# An antibody Fv against a BON domain protein

The starting design is an antibody Fv that straddles a helix of its target, the BON domain-containing protein of Mycoplana dimorpha. Every structure and effect on binding described here is a prediction model's presumably sensible guess, and none has been measured.

Target sequence: MNADMSPDRGVDHLGLVESVRCALAMSPDIELAGIEVEAQGNDIVLRGTCRSALGAATARRIAEEIAGPEHVHTVIIIARDDDR

Starting design: VH: EVQLQQSGPELVQPGASVKISCKTSGYDFTKYLIHWVKQSHGKSLEWIGGILPGYDAASYKQSFKDKATLTVDKSSSTAYMELNSLTSEDSAVYYCATELFPYWGQGTLVTVSA VL: DILLTQSPAILSVSPGERVSFSCRASQSVNRWLHWFQQRINGSPRLLIEYATNLASGIPSRFSGSGSGTDFTLTINSVESEDIADYYCQQENSDTVTFGSGTKLEIK

The two are predicted to dock like this:
């Protein structure tokens, strides 16, 4: 019976994603808990909106500490005070 | 390896402006924050703000929002801080530093004399 | 805003003694608390990141502990080159804050 038993048993990307989600949720800044975390191949993608450059950098740094700097990509919009 | 080289000391009159440079090398300038920090003589470190060069976006401590302007020149990997309307209370050493603060510039002394 | 209160302002110890520096945050910063050394005429130097992680190149006599609001930096056997000011620091998405500092003197 060779029905789908887990032919996708590579690296546990769900574990990495969940670890990053947990780390963002544990941030002192609740804004970071709203950032979406996705697996993309061996990489992590962060998506969302931050109110500041400091927030965007913080989210990236949290993910990099878990997944490694070369495995983190960000698609974050920074809503600056000049709000364009 | 990673280096932050700041512009030299400034002696300026009250009411003037000054622009301090922080030339970086040895890392991806566009990806990481550059912070600016003030240290008055004999006092603690005070964060002014930080800038993400890839987004061209800055965050400021509220008390410095009208005092400091942070900019970057990505082609030269150089960050700048302009301080306006200088008073004697702005006399300090000013540092640039990378994200998480593992690397610091050597400091730039600004002296505002009447 | 988060306030970082360091105590005492001055520590005076003999070479080889164990010393501890205290930092208290006005609200929880989880483990996002970092420690810096600044020698006279020098730029600040990162010692400990994320409360407990020894920064690259820092001697193992330095250690950090704590989480939430109460944090400690420890030097288990003080050496003469440890004469410096010590600062705690936190960062969140709004601001970066440094503590008032503790000066270490060697008798």
């Amino acid at each position: 019976m060779n029905a789908d038993m887990s032919p996708d048993r590579g690296v546990d990307h769900l574990g990495l994603v969940e670890s990053v989600r947990c780390a963002l949720a544990m941030s002192p800044d609740i804004e970071l808990a709203g950032i979406e975390v996705e697996a993309q191949g061996n990489d992590i993608v962060l998506r969302g909106t931050c109110r500041s450059a400091l927030g965007a950098a913080t989210a990236r740094r949290i993910a990099e500490e878990i997944a490694g700097p070369e495995h983190v990509h960000t698609v974050i919009i920074i809503a600056r005070d000049d709000d364009r | 390896e990673v280096q932050l080289q700041q512009s030299g000391p400034e002696l300026v009159q009250p009411g003037a402006s000054v622009k301090i440079s922080c030339k970086t090398s040895g890392y991806d300038f566009t990806k990481y924050l550059i912070h600016w920090v003030k240290q008055s003589h004999g006092k603690s470190l005070e964060w002014i703000g930080g800038i993400l060069p890839g987004y061209d976006a800055a965050s400021y401590k509220q008390s410095f929002k009208d005092k400091a302007t942070l900019t970057v020149d990505k082609s030269s990997s150089t960050a700048y801080m302009e301080l306006n309307s200088l008073t004697s209370e702005d006399s300090a050493v000013y540092y640039c530093a990378t994200e998480l603060f593992p690397y610091w510039g050597q400091g730039t002394l600004v002296t505002v004399s009447a | 805003d988060i306030l970082l209160t360091q105590s005492p302002a001055i520590l005076s110890v003999s070479p080889g003694e164990r010393v501890s520096f205290s930092c208290r945050a006005s609200q929880s910063v989880n483990r996002w608390l970092h420690w810096f050394q600044q020698r006279i005429n020098g730029s600040p130097r990162l010692l400990i990141e994320y409360a407990t992680n020894l920064a690259s190149g820092i001697p193992s006599r330095f250690s950090g502990s704590g989480s939430g609001t109460d944090f400690t930096l420890t030097i288990n056997s003080v050496e003469s080159e440890d004469i410096a000011d010590y600062y705690c620091q936190q960062e969140n998405s709004d601001t970066v804050t440094f503590g008032s500092g503790t000066k270490l003197e060697i008798k």

Numbering is sequential along each chain. Binder residues carry VH or VL; all others are the target's.

The helix offers a nonpolar stretch at Ala53, Leu54 and Ala57, covered by VH Leu33, VH Trp47 and VH Leu52. Farther along, Arg60, Arg61 and Glu64 form salt bridges with VH Glu99, VL Glu91 and VH Lys31. CDR-H2 reaches a neighboring strand, while VL meets the loop around Pro28. Each variant is built from the best design so far, the incumbent, and compared with it.

## The helix and its flanks

What does threonine do in place of VH Leu52, which rests against Ala53 and Ala57? Predicted affinity falls, and the starting design stays. The threonine only grazes Ala53, and a salt bridge from VH Lys65 to Asp81 disappears. A shorter, more polar side chain probably covers the alanines less well.

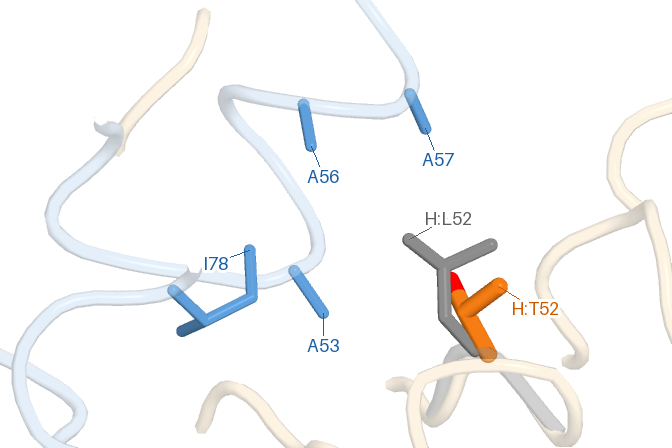
Threonine in place of VH Leu52 near Ala53, Ala56, Ala57 and Ile78, with the old side chain gray, the new one orange and target residues blue. The close-ups each come from a single predicted structure, whose polar contacts are dashed; the text counts only contacts that most of the models share.

What about phenylalanine in place of VH Leu33, arginine in place of VH Tyr55 and aspartate in place of VH Ser59? The leucine touches Leu54 and Ala57, the tyrosine bonds to Thr74 and lies on Ile76 and Ile78, and the serine hydrogen-bonds to the backbone of Ala53 and Leu54. The modelled interface improves greatly, making this the incumbent.

VH Phe33 adds Ala53 to its contacts, and VH Arg55 bonds to the Ile76 backbone while leaning on Ile78. VH Asp59 keeps both backbone bonds and gains a salt bridge to Arg80, which the VH Ala58 backbone now also engages. Broader nonpolar cover and charge pairing may both help, but no single swap can take the credit.

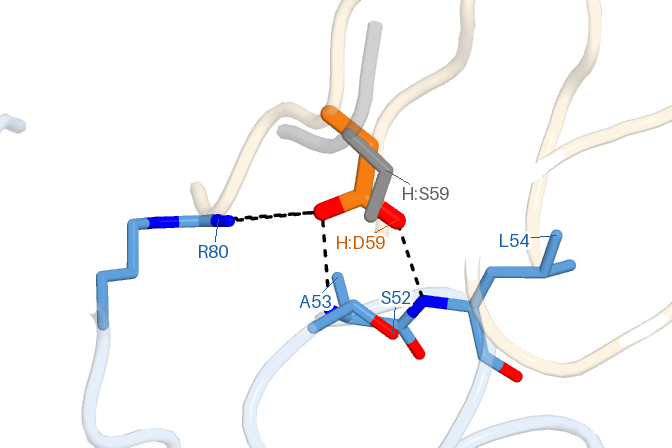
Aspartate in place of VH Ser59, with Ser52, Ala53, Leu54 and Arg80.

How do glutamine in place of VH Lys31 and phenylalanine in place of VH Glu99 fare? The lysine touches Arg60 and pairs with Glu64; the glutamate pairs with Arg60 and lies against Arg61. Computed binding goes down sharply, and the model cannot place the variant reliably. Removing two charges that complement the helix is a plausible cause.

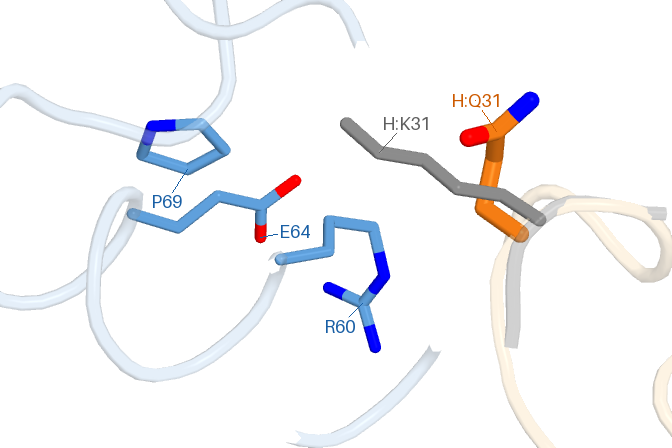
Glutamine in place of VH Lys31, laid onto the earlier pose beside Arg60, Glu64 and Pro69.

What follows from asparagine in place of VL Ser93, which hydrogen-bonds with Asp29, Ser52 and Gly55? Predicted affinity holds about level, so the serine stays. Asparagine retains those partners and adds Glu31, while VL Asp94 pairs with Arg51. Several of the bonds use the binder's backbone, which may explain the tolerance.

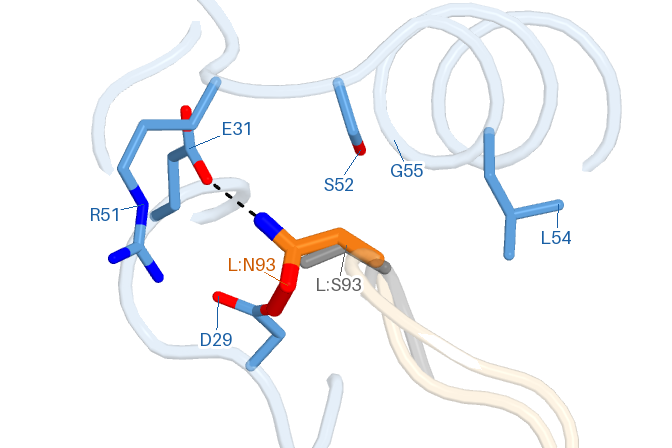
Asparagine in place of VL Ser93, with Asp29, Glu31, Arg51, Ser52, Leu54 and Gly55.

And threonine in place of VH Leu100, the CDR-H3 residue lying against Arg61? This swap is computed to be favorable and is carried forward. Threonine still touches Arg61, and VL Tyr50 loses a hydrogen bond to Glu65, so the contacts do not explain the gain. A small polar residue may simply suit these charged surroundings.

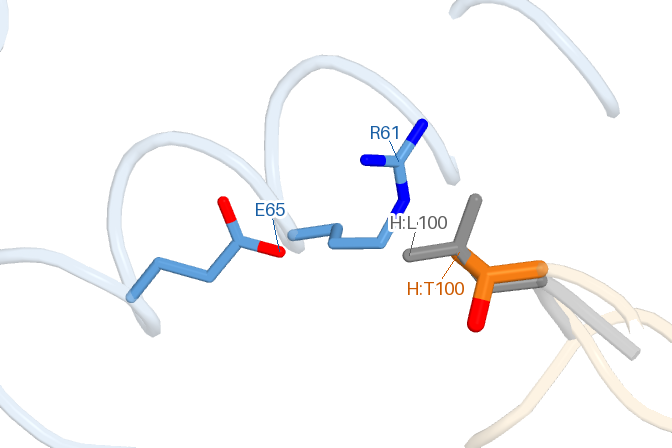
Threonine in place of VH Leu100, with Arg61 and Glu65.

What happens with threonine in place of VH Asp56 and glutamate in place of VH Asp59? The first has no lasting target contact; the second holds Arg80 and the backbone of Ala53 and Leu54. The variant is a much poorer predicted binder. VH Glu59 keeps Arg80 and Ala53 but loses the Leu54 bond, and VH Thr56 remains out of contact. The longer acid may fit badly at the helix's start, though its partner swap could also disturb the loop.

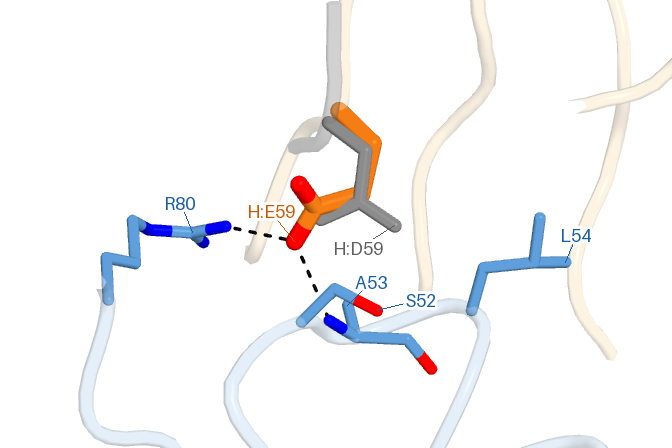
Glutamate in place of VH Asp59, with Ser52, Ala53, Leu54 and Arg80.

## The heavy and light chain loops

How does the Fv take isoleucine in place of VH Lys31, with leucine in place of both VL Asn30 and VL Asp94? The lysine contacts Arg60, Glu64 and Pro69, the asparagine bonds to the Met26 backbone, and the aspartate only brushes Leu54. Computed binding hardly moves, and the incumbent stands. VH Ile31 keeps only Arg60, VL Leu30 settles against Ser27 and Pro28, and VL Leu94 makes glancing contacts. New packing may offset the lost polar bonds.

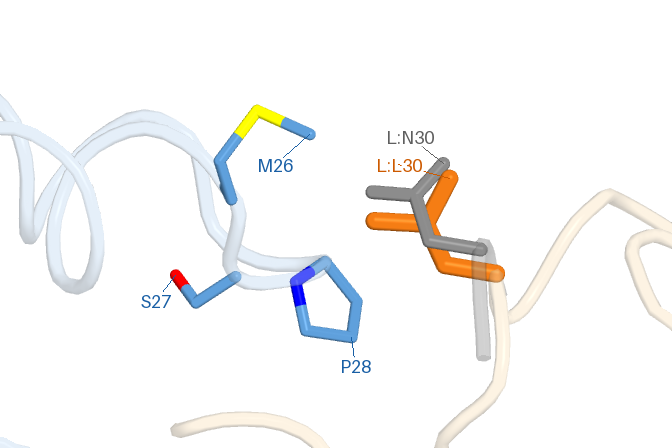
Leucine in place of VL Asn30, with Met26, Ser27 and Pro28.

What of asparagine in place of VH Tyr32, histidine in place of VH Leu52 and lysine in place of VL Asn30? The originals meet Arg60, Ala53 and the Met26 backbone, respectively. The modelled interface deteriorates badly, leaving no trustworthy arrangement to inspect. Lost packing against Arg60 and Ala53 could be responsible, but the swaps cannot be separated.

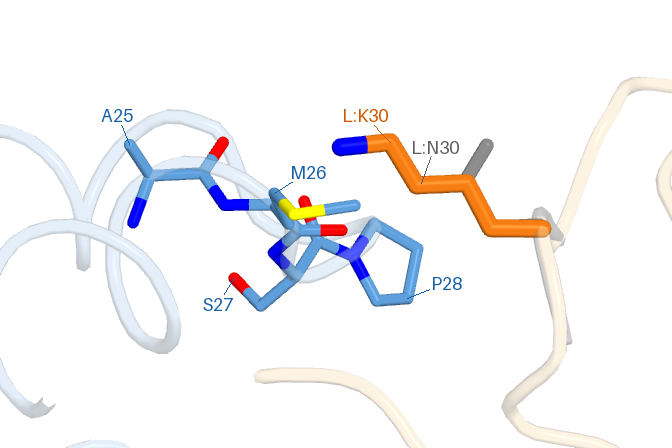
Lysine in place of VL Asn30, overlaid on the earlier pose near Ala25, Met26, Ser27 and Pro28.

Where do methionine in place of VH Phe33, glycine in place of VH Arg55 and aspartate in place of VL Glu91 lead? The phenylalanine covers the nonpolar stretch, the arginine holds Ile76 and Ile78, and the glutamate meets Leu54, Thr58 and Arg61. Predicted affinity falls. VH Met33 keeps the same partners, but VH Gly55 leaves the strand and VL Asp91 retains only its Arg61 salt bridge. VL Trp32 also loses Ser27 and Pro28. The shorter side chains probably sacrifice useful reach.

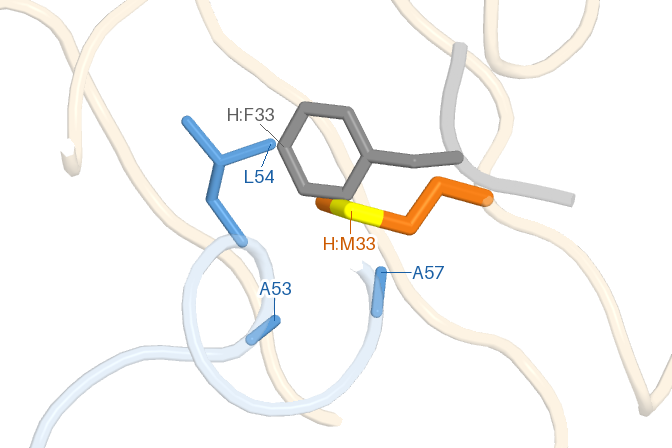
Methionine in place of VH Phe33, with Ala53, Leu54 and Ala57.

What comes of valine in place of VH His35, which skims Leu54, and glutamate in place of VL Tyr50, which hydrogen-bonds to Arg61? The pair is computed to be strongly unfavorable, and the placement becomes uncertain. The new acid might repel nearby Glu65, or losing the histidine might alter how the two chains fit together.

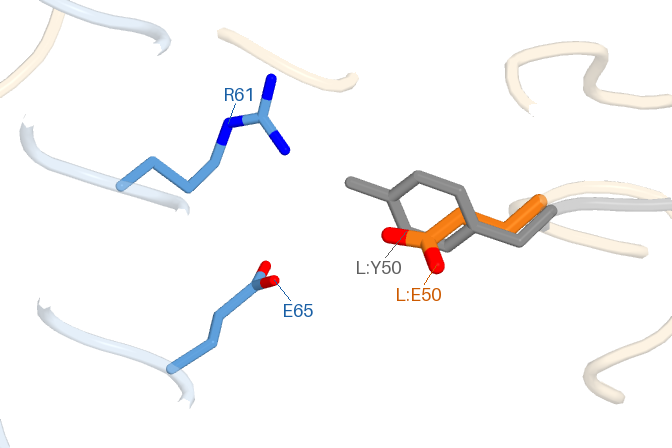
Glutamate in place of VL Tyr50, set on the earlier pose beside Arg61 and Glu65.

What about glutamate in place of VH Asp56, tryptophan in place of VH Asp59 and proline in place of VH Thr100? The first has no steady partner, the second grips Arg80 and the helix's start, and the third touches Arg61. Computed binding goes down steeply, with no dependable model of the complex. Tryptophan cannot form the salt bridge and may crowd the helix, while proline could distort CDR-H3.

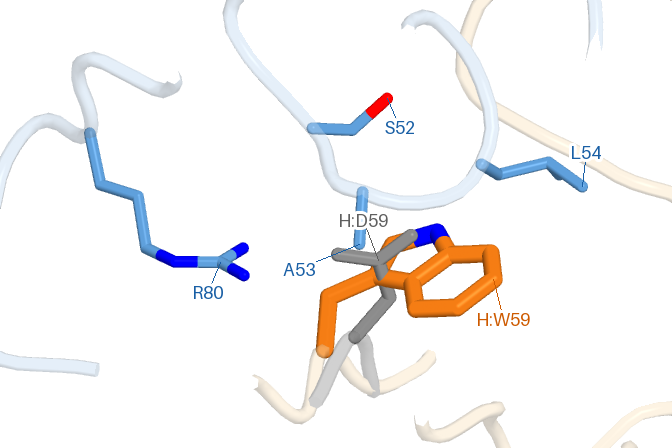
Tryptophan in place of VH Asp59, superimposed on the earlier pose with Ser52, Ala53, Leu54 and Arg80.

## The two ends of the helix

What do arginine in place of VH Lys31 and aspartate in place of VH Pro102 bring? The lysine meets Arg60, Glu64 and the Pro69 backbone, while the proline has no steady contact. The variant is a better predicted binder and becomes the incumbent.

VH Arg31 keeps those partners and adds a bond to the Val72 backbone, despite the like charge of Arg60. VH Tyr32 now bonds to Glu64 and VL Tyr50 to Glu65, although VH Thr100 loses Arg61. Arginine's extra hydrogen-bond donors may help, but VH Asp102, still out of contact, could contribute indirectly.

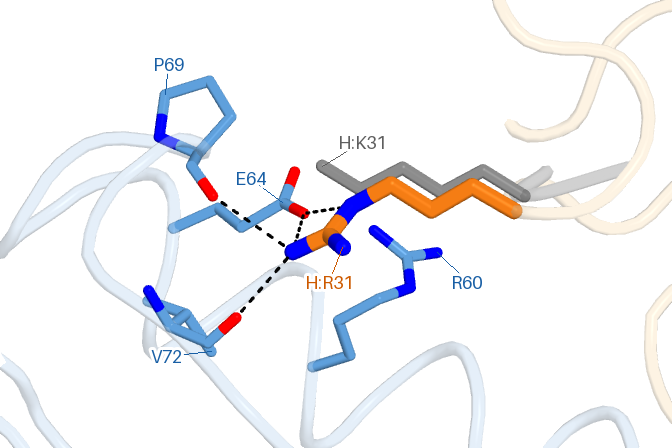
Arginine in place of VH Lys31, with Arg60, Glu64, Pro69 and Val72.

How about asparagine in place of VH Arg31, tyrosine in place of VH Arg55 and serine in place of VH Asp59? These residues currently hold Glu64, the Ile76 backbone and Arg80, among other partners. The modelled interface deteriorates. VH Asn31 makes only a backbone bond to Arg60, VH Tyr55 preserves the strand contacts, and VH Ser59 keeps the helix backbone bonds but gives up Arg80. The missing salt bridges at both ends are a likely reason.

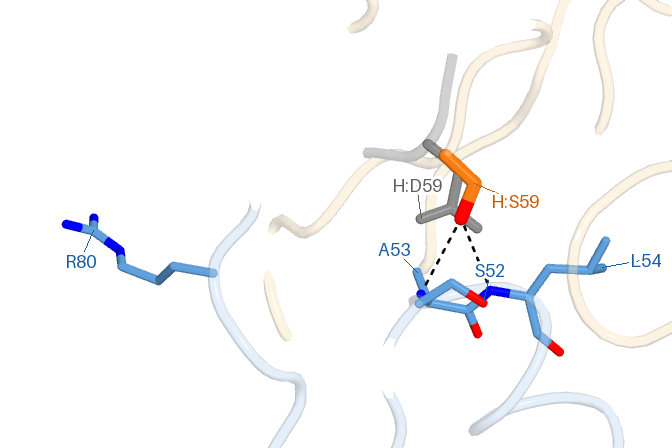
Serine in place of VH Asp59, with Ser52, Ala53, Leu54 and Arg80.

What results from isoleucine in place of VH Phe33, tyrosine in place of VH Arg55 and proline in place of VH Asp102? The first covers the nonpolar stretch, the second meets the strand, and the third has no regular partner. Predicted affinity falls. VH Ile33 touches the same residues and VH Tyr55 meets Thr74, Ile76 and Ile78, but the bonds from VH Tyr32 to Glu64 and VL Tyr50 to Glu65 vanish. Those bonds appeared in the variant that introduced VH Asp102, suggesting an indirect role for it without proving one.

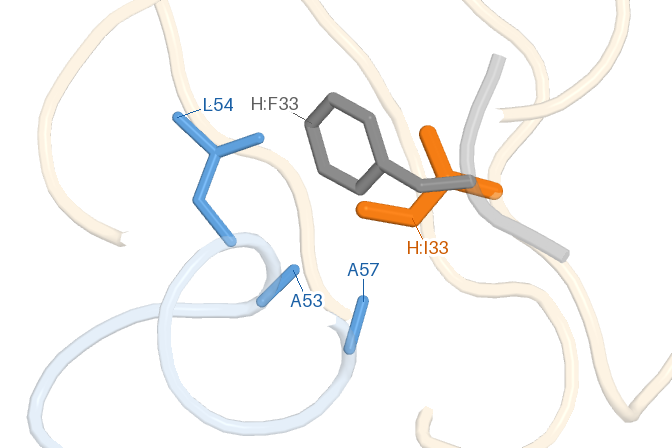
Isoleucine in place of VH Phe33, with Ala53, Leu54 and Ala57.

What happens with methionine in place of VH Ala57 and asparagine in place of VL Asp94? The alanine brushes Ala53, Ile78 and Arg80; the aspartate pairs with Arg51 but sits near the like-charged Asp29. Computed binding is essentially unchanged, and neither swap is kept. VH Met57 rests on Ile78 and VL Asn94 bonds to Ser52. Losing an attraction and a repulsion together may roughly cancel.

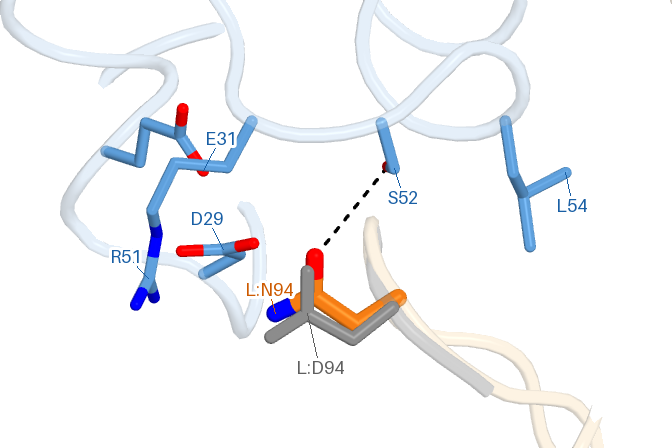
Asparagine in place of VL Asp94, with Asp29, Glu31, Arg51, Ser52 and Leu54.

How do tyrosine in place of VH Arg31 and glutamine in place of VH Phe33 fare? The arginine engages Arg60, Glu64, Pro69 and Val72, and the phenylalanine covers Ala53, Leu54 and Ala57. The result is a far poorer predicted binder, whose position the model cannot settle. Losing a salt bridge while putting a polar amide on the nonpolar stretch probably weakens both sites.

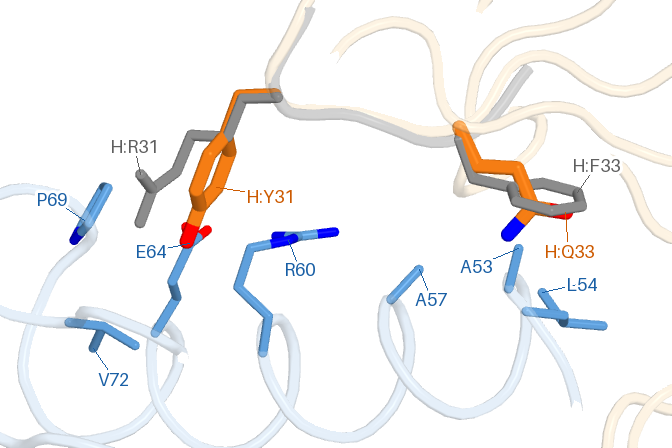
Tyrosine in place of VH Arg31 and glutamine in place of VH Phe33, laid onto the earlier pose with Ala53, Leu54, Ala57, Arg60, Glu64, Pro69 and Val72.

## The whole interface

The best design carries Arg31, Phe33, Arg55, Asp59, Thr100 and Asp102 in VH, with VL unchanged. It is a far better predicted binder than the start, and its interface is modelled with confidence.

Final design: VH: EVQLQQSGPELVQPGASVKISCKTSGYDFTRYFIHWVKQSHGKSLEWIGGILPGRDAADYKQSFKDKATLTVDKSSSTAYMELNSLTSEDSAVYYCATETFDYWGQGTLVTVSA VL: DILLTQSPAILSVSPGERVSFSCRASQSVNRWLHWFQQRINGSPRLLIEYATNLASGIPSRFSGSGSGTDFTLTINSVESEDIADYYCQQENSDTVTFGSGTKLEIK

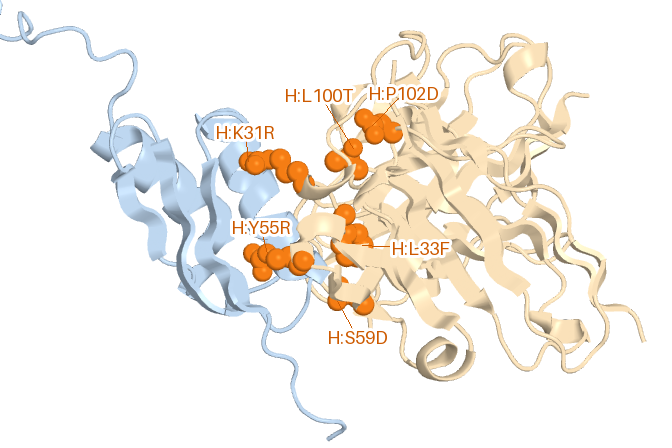
The final complex, with the target pale blue, the binder pale orange and side chains that differ from the start as orange spheres.

The predictions favor nonpolar cover over Ala53, Leu54 and Ala57, supplied by VH Phe33, VH Trp47 and VH Leu52. Around it they favor matched charges: a short acid at VH 59 for Arg80 and the helix backbone, glutamates at VH 99 and VL 91 for Arg60 and Arg61, and arginine at VH 31 for Glu64. VH Arg55 reaches the strand, VH Tyr32 and VL Tyr50 bond to the helix's glutamates, and VL Trp32 covers Pro28. Threonine is preferred to leucine at VH 100, while VL 93 and VL 94 appear more forgiving.

The predictions argue against polar side chains on the nonpolar stretch, longer or bulkier residues at VH 59, and stripping the helix of its charged partners. Most of these lessons come from combined swaps; only the preferences for leucine over threonine at VH 52 and the reverse at VH 100 rest on single ones.